The target was a LysM domain-containing protein from Alysiella filiformis: MTLCCCSSLAIAQETEINEWDDSPCKSLKPSMELANCIAQHHQDIEKKLTQTVKQVQQKLAFDRTIQQHFVKSQKLWQTWIETECAPADPHHHSAHVPVLIAACESNKMRARERHLRQKFALNQNIAQHTVVAGDTLSAIALKNKISVEKLKILNHLRDDKIIVGQILVLAHPVFDLRDDNGVSMQEFGKE

The starting design was a 63-residue minibinder: MAQTIEEILEEMQEDLEEMAKHYEEDAKSGMSPEDLEEKYSLEFLGIMVKHLIKMFRAEDAAQ

Predicted structure:
């Protein structure tokens, strides 16, 4: 009584296809239309995540150490998704495995994009001040209720010199991430 | 590294030709029309998703 291994493996993989979470394509029947929907959705979120990663890198440009930490984190995440979404047994051969991989990657990329957008406050403007005649760092810091030390760190200043027309960052939503080796969000929630 | 669109289309055609051969073998062995449709519609879906993703990535790399 030898059953075709391909049939048994195909049945298991088919069950996973029908469990696409939040897929905009799940109401479509197997067809070229469904294939295009799946691949287009995957491409759309891949592009959106790439854009969001670029925005995070730009927002972290004030501190190269934090920026490089993020770049490393993102590279490790990409390697992880390649393993996490791959079939656990590479000798499993099912024609619809690419559909399962695409679904897994799309869900992971969507979750990553939302996480990054929230963690780095990409929907919030960076508070800034343009230096005018008569400004001093101490006066600007006092008016904006921050320390001169924090103002200098935010703007990579080694001394108290500022120039008329210079743009100073006054608050950055991710500034306190500098002190969090575990990349904690607790500073955003503290009073 | 990146595959050209022409290489991707050639691979897709090879996969579809192999699928068609297997379809004929299963039909000749007595597989029901309902089982044939279910099995091969899913196989077609997998082949197309695989190659469409590759083509979108190849198009992006060319820009």
């Amino acid at each position: 009584m030898t059953l075709c291994c391909c049939s048994s493996l195909a049945i298991a993989q088919e069950t996973e296809i029908n469990e696409w979470d939040d897929s905009p394509c799940k109401s479509l029947k197997p067809s070229m239309e469904l294939a295009n929907c799946i691949a287009q959705h995957h491409q759309d979120i891949e592009k959106k995540l790439t854009q969001t990663v670029k925005q995070v890198q730009q927002k972290l440009a004030f501190d190269r150490t934090i920026q490089q930490h993020f770049v490393k984190s993102q590279k490790l995440w990409q390697t992880w998704i390649e393993t996490e979404c791959a079939p656990a047994d590479p000798h499993h051969h099912s024609a619809h495995v690419p559909v399962l991989i695409a679904a897994c990657e799309s869900n992971k990329m969507r979750a990553r994009e939302r996480h990054l957008r929230q963690k780095f406050a990409l929907n919030q403007n960076i508070a800034q001040h343009t230096v005018v005649a008569g400004d001093t760092l101490s006066a600007i810091a006092l008016k904006n209720k921050i320390s001169v030390e924090k103002l200098k760190i935010l703007n990579h200043l080694r001394d108290d010199k500022i120039i008329v027309g210079q743009i100073l960052v006054l608050a950055h939503p991710v500034f306190d991430l500098r002190d969090d080796n575990g990349v904690s969000m607790q500073e955003f929630g503290k009073e | 590294m990146a595959q050209t669109i022409e290489e991707i289309l050639e691979e897709m055609q090879e996969d579809l030709e192999e699928m068609a051969k297997h379809y004929e073998e299963d039909a000749k062995s007595g597989m029901s029309p309902e089982d044939l449709e279910e099995k091969y519609s899913l196989e077609f879906l997998g082949i197309m998703v695989k190659h469409l993703i590759k083509m979108f990535r190849a198009e992006d790399a060319a820009q």

The site was largely helical and drew on two stretches of the target, Pro30 to Lys47 and Ala95 to Glu105. The binder's second helix lay across it, setting Leu45, Met48, Val49 and Leu52 against a nonpolar patch that included target Met32, Ala35 and Val99. Farther along, binder Arg57 and Asp60 met a polar edge formed by target Gln43, Glu46 and Glu105.

All structures and binding outcomes described here were computed, and none was measured. Each mutant of the binder was compared with the parent sequence, meaning the best design at that point, and its changes were carried forward only where stated.

## Mutant 1

The changes were p.Leu45Ile and p.Phe56Lys. Leu45 had nestled among target Pro30, Leu34, Ala35 and Val99, and Phe56 had covered target Ala39, Gln40 and Gln43. The pair had a roughly neutral influence on predicted binding. Ile45 kept only Pro30, while Lys56 retained the ring's partners and hydrogen-bonded to Gln40. Binder Arg57 also settled against target Glu46. These gains may have offset the lost packing.

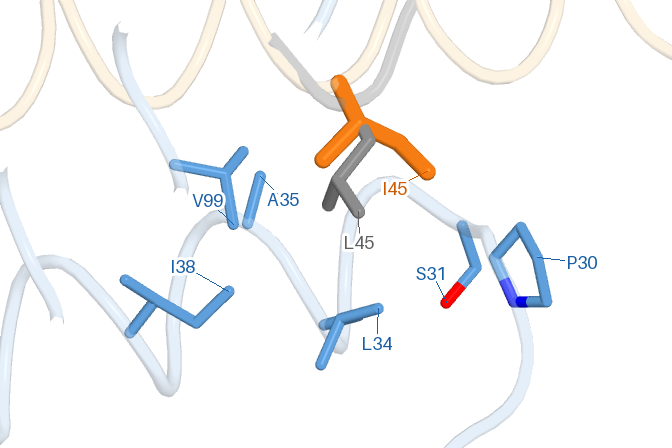
The p.Leu45Ile change near target Pro30, Leu34, Ala35 and Val99, with the old side chain gray, the new one orange and target residues blue. These views use one predicted model apiece and draw its polar contacts as dashes; the discussion ignores those that don't recur across predictions.

## Mutant 2

Here p.Ser41Asp accompanied p.Lys50Ile. Ser41 had grazed target Pro30, and Lys50 had rested on target Pro98. The sequence containing both was predicted to bind more loosely. Asp41 made firmer contact with Pro30, but Ile50 scarcely reached Pro98, and binder Val49 lost target Val99. A short, branched side chain may have lacked lysine's reach.

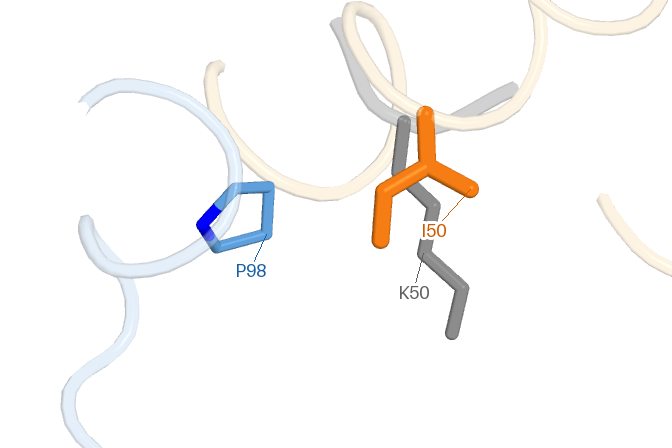
The p.Lys50Ile change beside target Pro98.

## Mutant 3

This mutant combined p.Met48Ala and p.Phe56Trp. Met48 had touched target Met32, and Phe56 target Ala39, Gln40 and Gln43. The changes made modelled binding weaker. Trp56 found no new partners, and Ala48 only brushed target Met32 and Ala35. Losing the nonpolar contact between the methionines was a plausible cause, although the bulkier ring could have contributed.

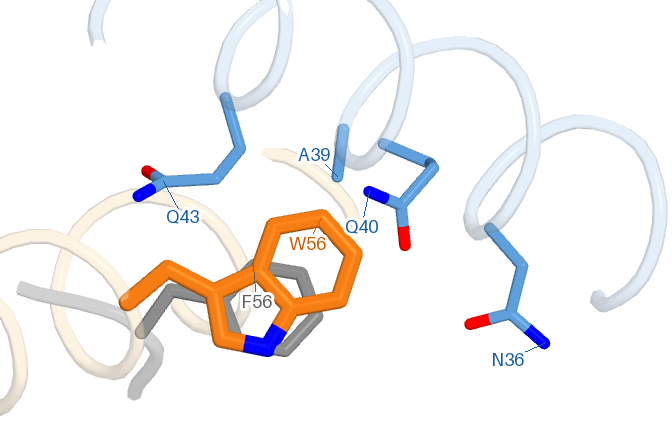
The p.Phe56Trp change near target Ala39, Gln40 and Gln43.

## Mutant 4

Next came p.Ile47Val and p.Arg57Glu. Ile47 had no regular target partner, whereas Arg57 had formed salt bridges with target Glu46 and Glu105. With both applied, predicted binding was greatly reduced. The binder could not be placed reliably, so its new contacts were unknown. The charge reversal probably replaced attraction with repulsion between carboxylates.

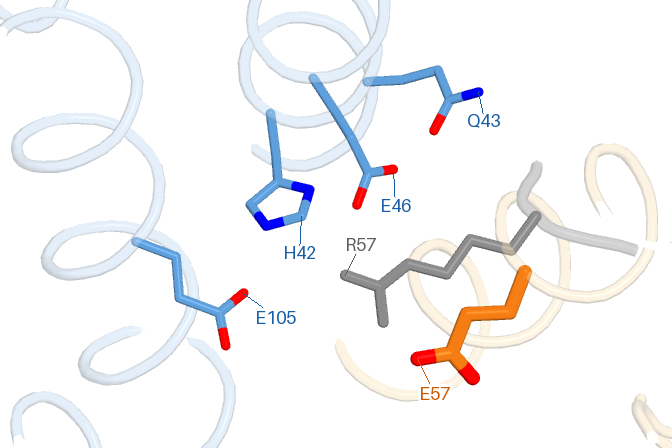
The p.Arg57Glu change, laid onto the parent's pose, near target Glu46 and Glu105.

## Mutant 5

Two rings were removed by p.Phe44Leu and p.Phe56Ser. Phe44 had leaned on target Met32, and Phe56 on target Ala39, Gln40 and Gln43. With these changes in place, computed binding fell. Leu44 made no lasting target contact. Ser56 touched only Gln43 and hydrogen-bonded to it, while binder Asp60 lost its own bond to that residue. Reduced nonpolar burial was a likely cost.

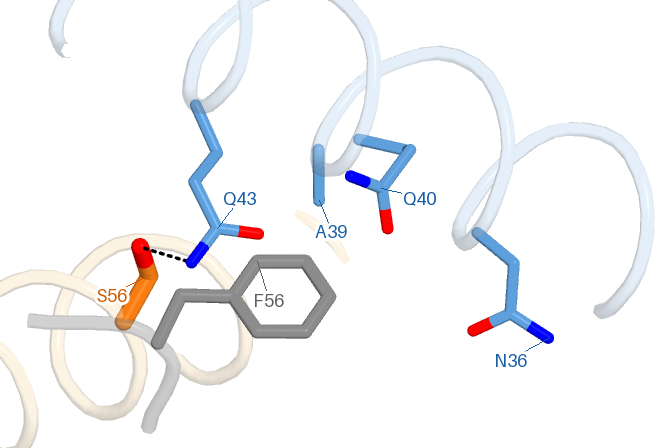
The p.Phe56Ser change near target Ala39, Gln40 and Gln43.

## Mutant 6

The changes were p.Gly46Val and p.Leu52Gln. Gly46 had skimmed target Ala95, Pro98 and Val99, and Leu52 had lain against target Met32, Ala35, Asn36 and Ala39. Predicted affinity for the target worsened sharply. No dependable bound structure emerged. Valine may have crowded a close approach between the chains, or glutamine may have buried a polar amide against a mostly nonpolar surface.

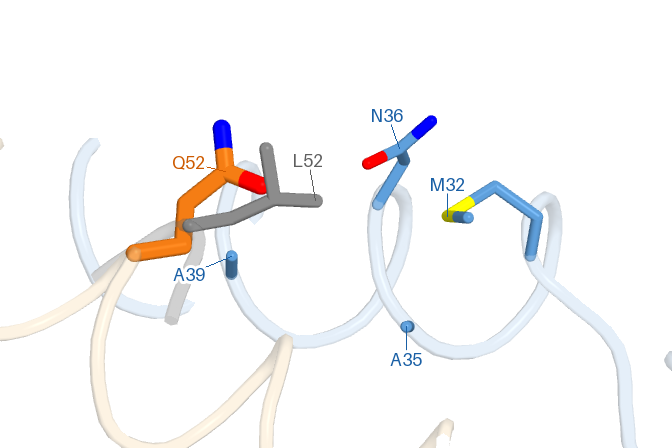
The p.Leu52Gln change among target Met32, Ala35, Asn36 and Ala39.

## Mutant 7

This mutant carried p.Leu9Glu and p.Leu42His. Leu9, in the first helix, had no consistent target contact, and Leu42 had only brushed target Pro30 and His96. Together the changes favored predicted binding, and the mutant became the parent sequence. Binder His42 lay against both Pro30 and His96, and binder Phe44 gained target Ser31. The flat imidazole ring probably fitted there better than leucine. Glu9 stayed off the interface, though an indirect contribution could not be excluded.

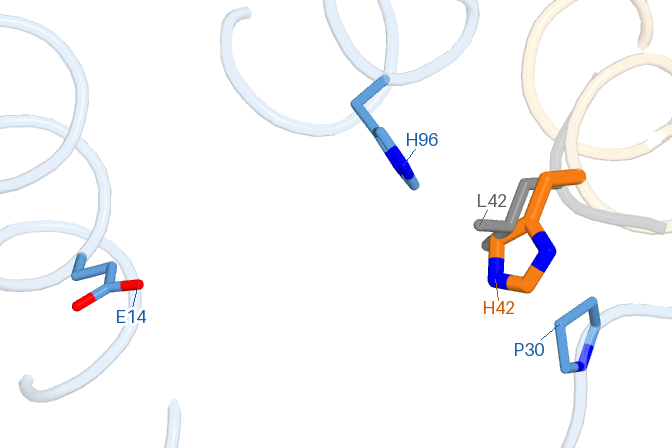
The p.Leu42His change near target Glu14, Pro30 and His96.

## Mutant 8

Both p.Glu10Ala and p.Ser29Ala altered first-helix residues that had no regular target partners. The sequence containing them was predicted to bind about as tightly as the parent sequence. Neither alanine engaged the target, which presumably explained the indifference.

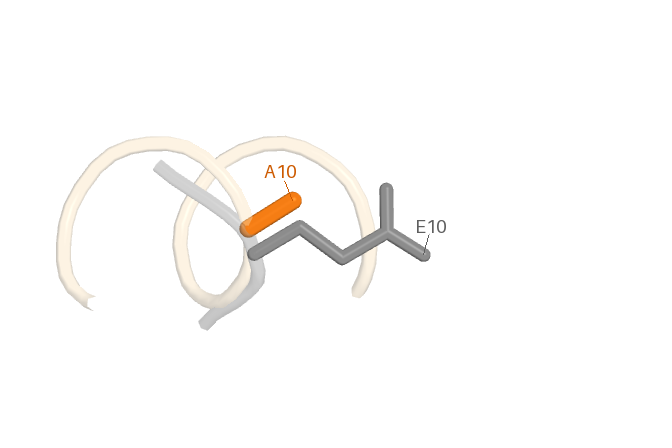
The p.Glu10Ala change, with no target residue close enough to draw.

## Mutant 9

Here p.Leu45Met was paired with p.Ile53Ser. Leu45 had contacted target Pro30, Leu34, Ala35 and Val99, and Ile53 in this parent had met target Ala39, His42 and Ala102. The pair made predicted binding much weaker. The binder's placement became uncertain. Serine offered little nonpolar surface, and flexible methionine may have fitted less snugly than leucine, but their effects could not be separated.

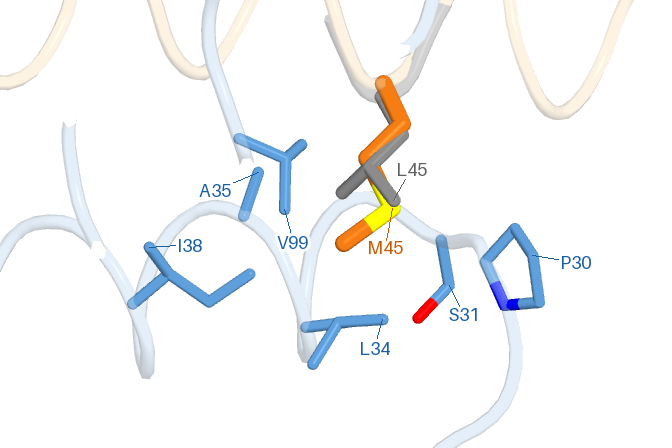
The p.Leu45Met change, laid onto the parent's pose, near target Pro30, Leu34, Ala35 and Val99.

## Mutant 10

The p.Leu45Met change recurred, now with p.Val49Ala. Val49 had shared target Ala35 and Val99 with Leu45 and also touched target Ile38. With both applied, modelled binding was severely reduced. Again there was no trustworthy arrangement of the complex. Altering neighbors one helical turn apart probably disrupted the nonpolar center of the interface. Methionine was never tried alone, so its share remained unclear.

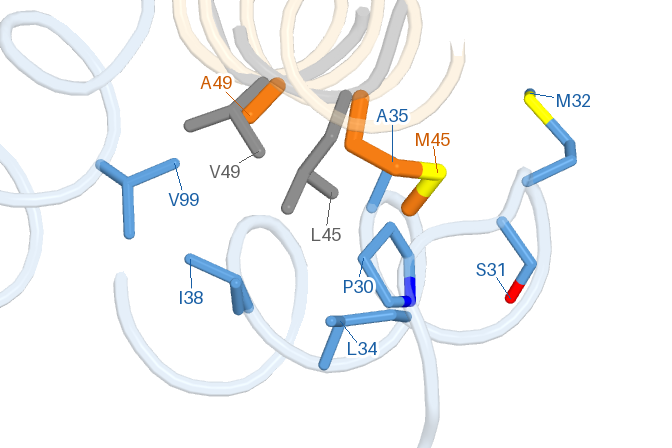
The p.Leu45Met and p.Val49Ala changes, laid onto the parent's pose, near target Leu34, Ala35, Ile38 and Val99.

## Mutant 11

Two aromatic residues entered through p.Glu43Phe and p.Leu52Tyr. Glu43 had touched target Ala95, and Leu52 target Met32, Ala35, Asn36 and Ala39. With these in place, predicted binding fell steeply. Phe43 kept Ala95, but Tyr52 lost Met32. Binder Met48 also lost Met32, and binder Phe44 lost target Ser31, suggesting that the larger tyrosine had levered this part of the helix away.

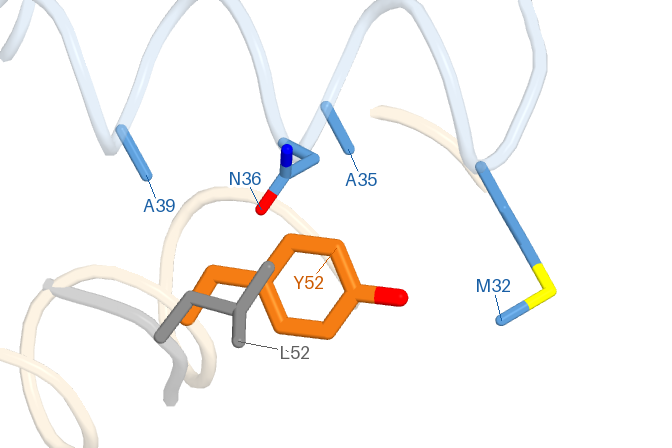
The p.Leu52Tyr change among target Met32, Ala35, Asn36 and Ala39.

## Mutant 12

The changes were p.Ile53Val and p.Phe56Asn. Ile53 had contacted target Ala39, His42 and Ala102, and Phe56 target Ala39, Gln40 and Gln43. Predicted affinity improved, and both changes passed into the parent sequence. Val53 kept target Ala39 and His42 while giving up Ala102. Asn56 rested against Gln43 and hydrogen-bonded to the backbone of Ala39. A compact amide may have suited this polar edge better than a ring, although valine could also have eased the fit.

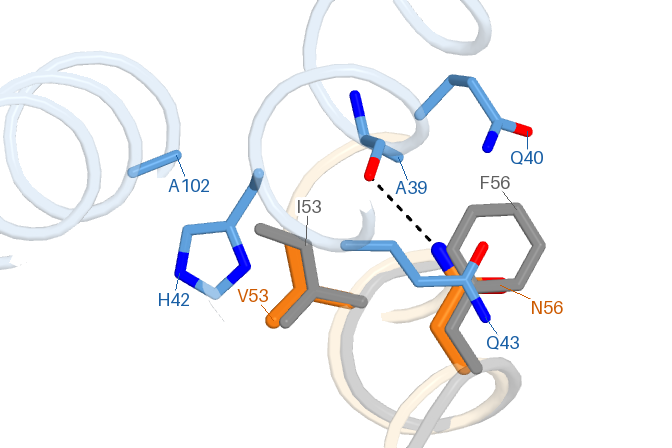
The p.Phe56Asn and p.Ile53Val changes near target Ala39, His42, Gln43 and Ala102.

## Mutant 13

This mutant joined p.Gly46Tyr to p.Asp60Leu. Gly46 had lightly touched target Ala95, Pro98 and Val99. Asp60 had a hydrogen bond to target Gln43 and, by now, a salt bridge with target Lys47. These interface changes strongly disfavored predicted binding. Tyr46 contacted target Ala95, His96 and Val99, and Leu60 lay against target Glu46 and Lys47 without polar bonds. Binder Glu43, Leu45 and Leu52 lost target Ala95, Val99 and Met32, respectively. Tyrosine probably acted as a wedge, while leucine could not satisfy its charged neighbors.

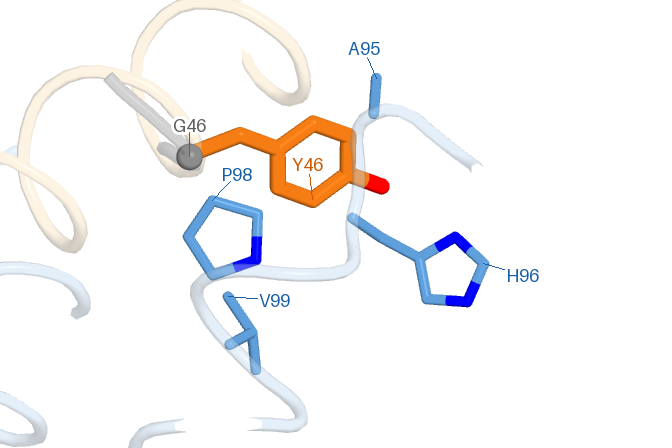
The p.Gly46Tyr change near target Ala95, His96, Pro98 and Val99.

## Mutant 14

Next, p.Glu18Gln was combined with p.Ser29Ala. Neither original residue, both in the first helix, had made sustained contact with the target. The resulting sequence bound with essentially unchanged predicted tightness. The replacements also lacked target partners, and presumably left the binding helix undisturbed.

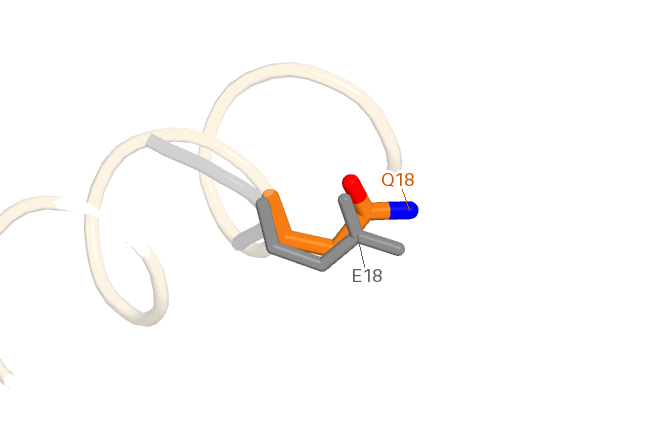
The p.Glu18Gln change, with no target residue near enough to show.

## Mutant 15

The changes p.Ile8Val and p.Glu37Lys fell in the first and second helices, at residues without regular target partners. They made computed binding weaker. Neither new residue engaged the target, yet binder Asp60 lost its hydrogen bond to target Gln43. The contacts did not explain this distant effect.

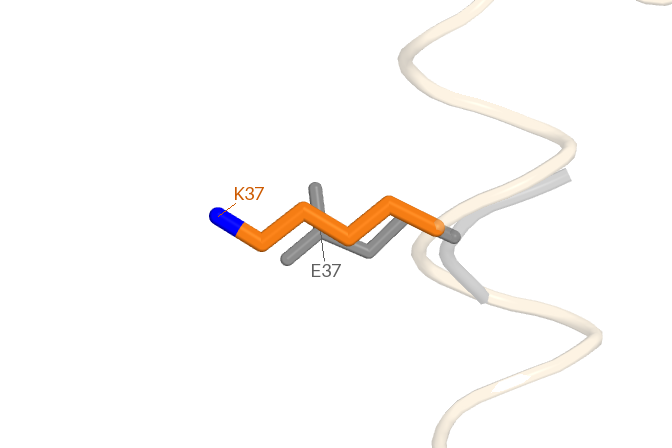
The p.Glu37Lys change, with no target residue close enough to draw.

## Mutant 16

Here p.Phe44Tyr came with p.Arg57Lys. Phe44 had covered target Ser31 and Met32, while Arg57 had lain against target Glu46 and formed salt bridges with it and target Glu105. With both applied, binding was expected to be reduced. Tyr44 preserved the ring's contacts, but Lys57 kept only the bridge to Glu105. Lysine's single amino group apparently could not span both glutamates as arginine's broad guanidinium group had.

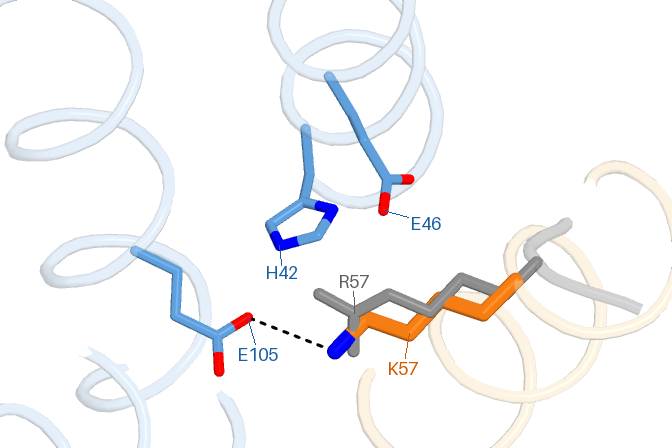
The p.Arg57Lys change near target His42, Glu46 and Glu105.

## Mutant 17

Larger side chains arrived with p.Leu45Trp and p.Lys50Arg. Leu45 had sat among target Pro30, Leu34, Ala35 and Val99, and Lys50 against target Pro98. With the pair in place, predicted binding fell markedly. No bound position could be assigned with confidence. Tryptophan was probably too large for leucine's space, though arginine's effect was not isolated.

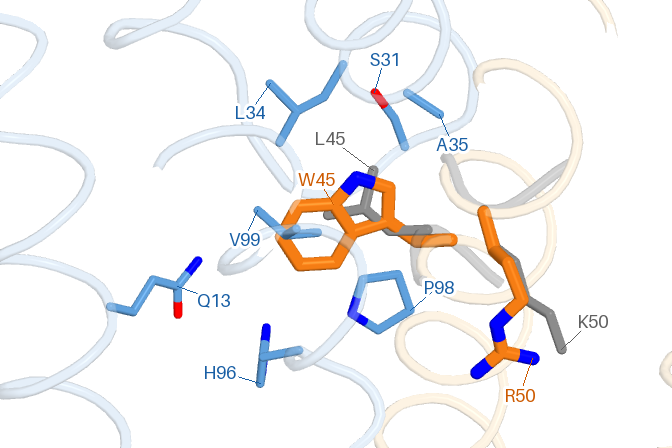
The p.Leu45Trp and p.Lys50Arg changes near target Leu34, Ala35, Pro98 and Val99.

## Mutant 18

The changes were p.Leu45Ile and p.Val53Leu. Leu45 had touched target Pro30, Leu34, Ala35 and Val99, and Val53 target Ala39 and His42. Predicted affinity worsened greatly. Ile45 reached only target Pro30 and Ser31. Leu53 added target Ala102 and binder Val49 added target Pro98, but binder His42 lost Pro30, and binder Arg57 lost both its packing and its salt bridge with target Glu46. Because p.Leu45Ile had been tolerated in mutant 1, its cost may have depended on context, or the longer Leu53 may have shifted the helix.

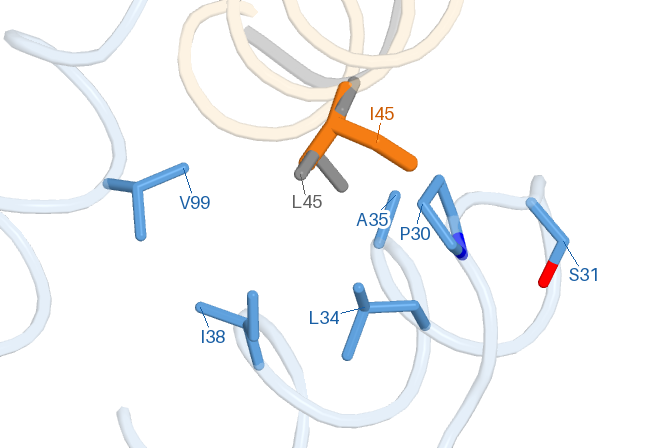
The p.Leu45Ile change near target Pro30, Ser31, Leu34, Ala35 and Val99.

## What the predictions favored

The best design was mutant 12, which carried p.Leu9Glu, p.Leu42His, p.Ile53Val and p.Phe56Asn. Its predicted binding was far better than that of the starting design, and its interface was modelled with confidence.

Its sequence was: MAQTIEEIEEEMQEDLEEMAKHYEEDAKSGMSPEDLEEKYSHEFLGIMVKHLVKMNRAEDAAQ

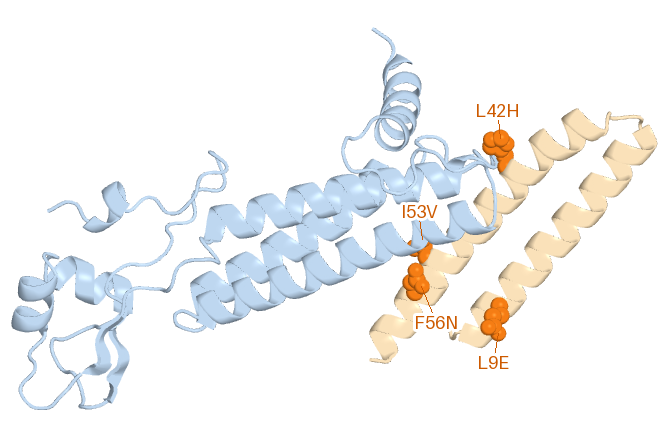
The final complex, with the target pale blue, the binder pale orange and the side chains that differ from the start as orange spheres.

Since changes came in pairs, preferences at single positions remained inferences. The predictions favored a helix with medium-sized aliphatic residues at its center, binder Leu45, Val49, Leu52 and Val53, covering the surface around target Ala35, Ala39 and Val99. Beside them, binder Phe44 and Met48 supplied nonpolar cover for target Met32, Gly46 left room for a close approach, and the long Lys50 reached target Pro98.

At the margins, the favored residues were polar. Binder His42 fitted against target Pro30 and His96, and the amide of binder Asn56 bonded to the backbone of target Ala39. Binder Arg57 bridged target Glu46 and Glu105, while binder Asp60 paired with target Gln43 and Lys47.

The predictions argued against large aromatic rings at binder positions 45, 46 and 52, alanine at 48 or 49, polar residues at 52 or 53, and replacement of Arg57 or Asp60. Added bulk sometimes made new contacts while established ones were lost, so the favored binder combined a closely fitted nonpolar center with matched hydrogen bonds and charges at its edge.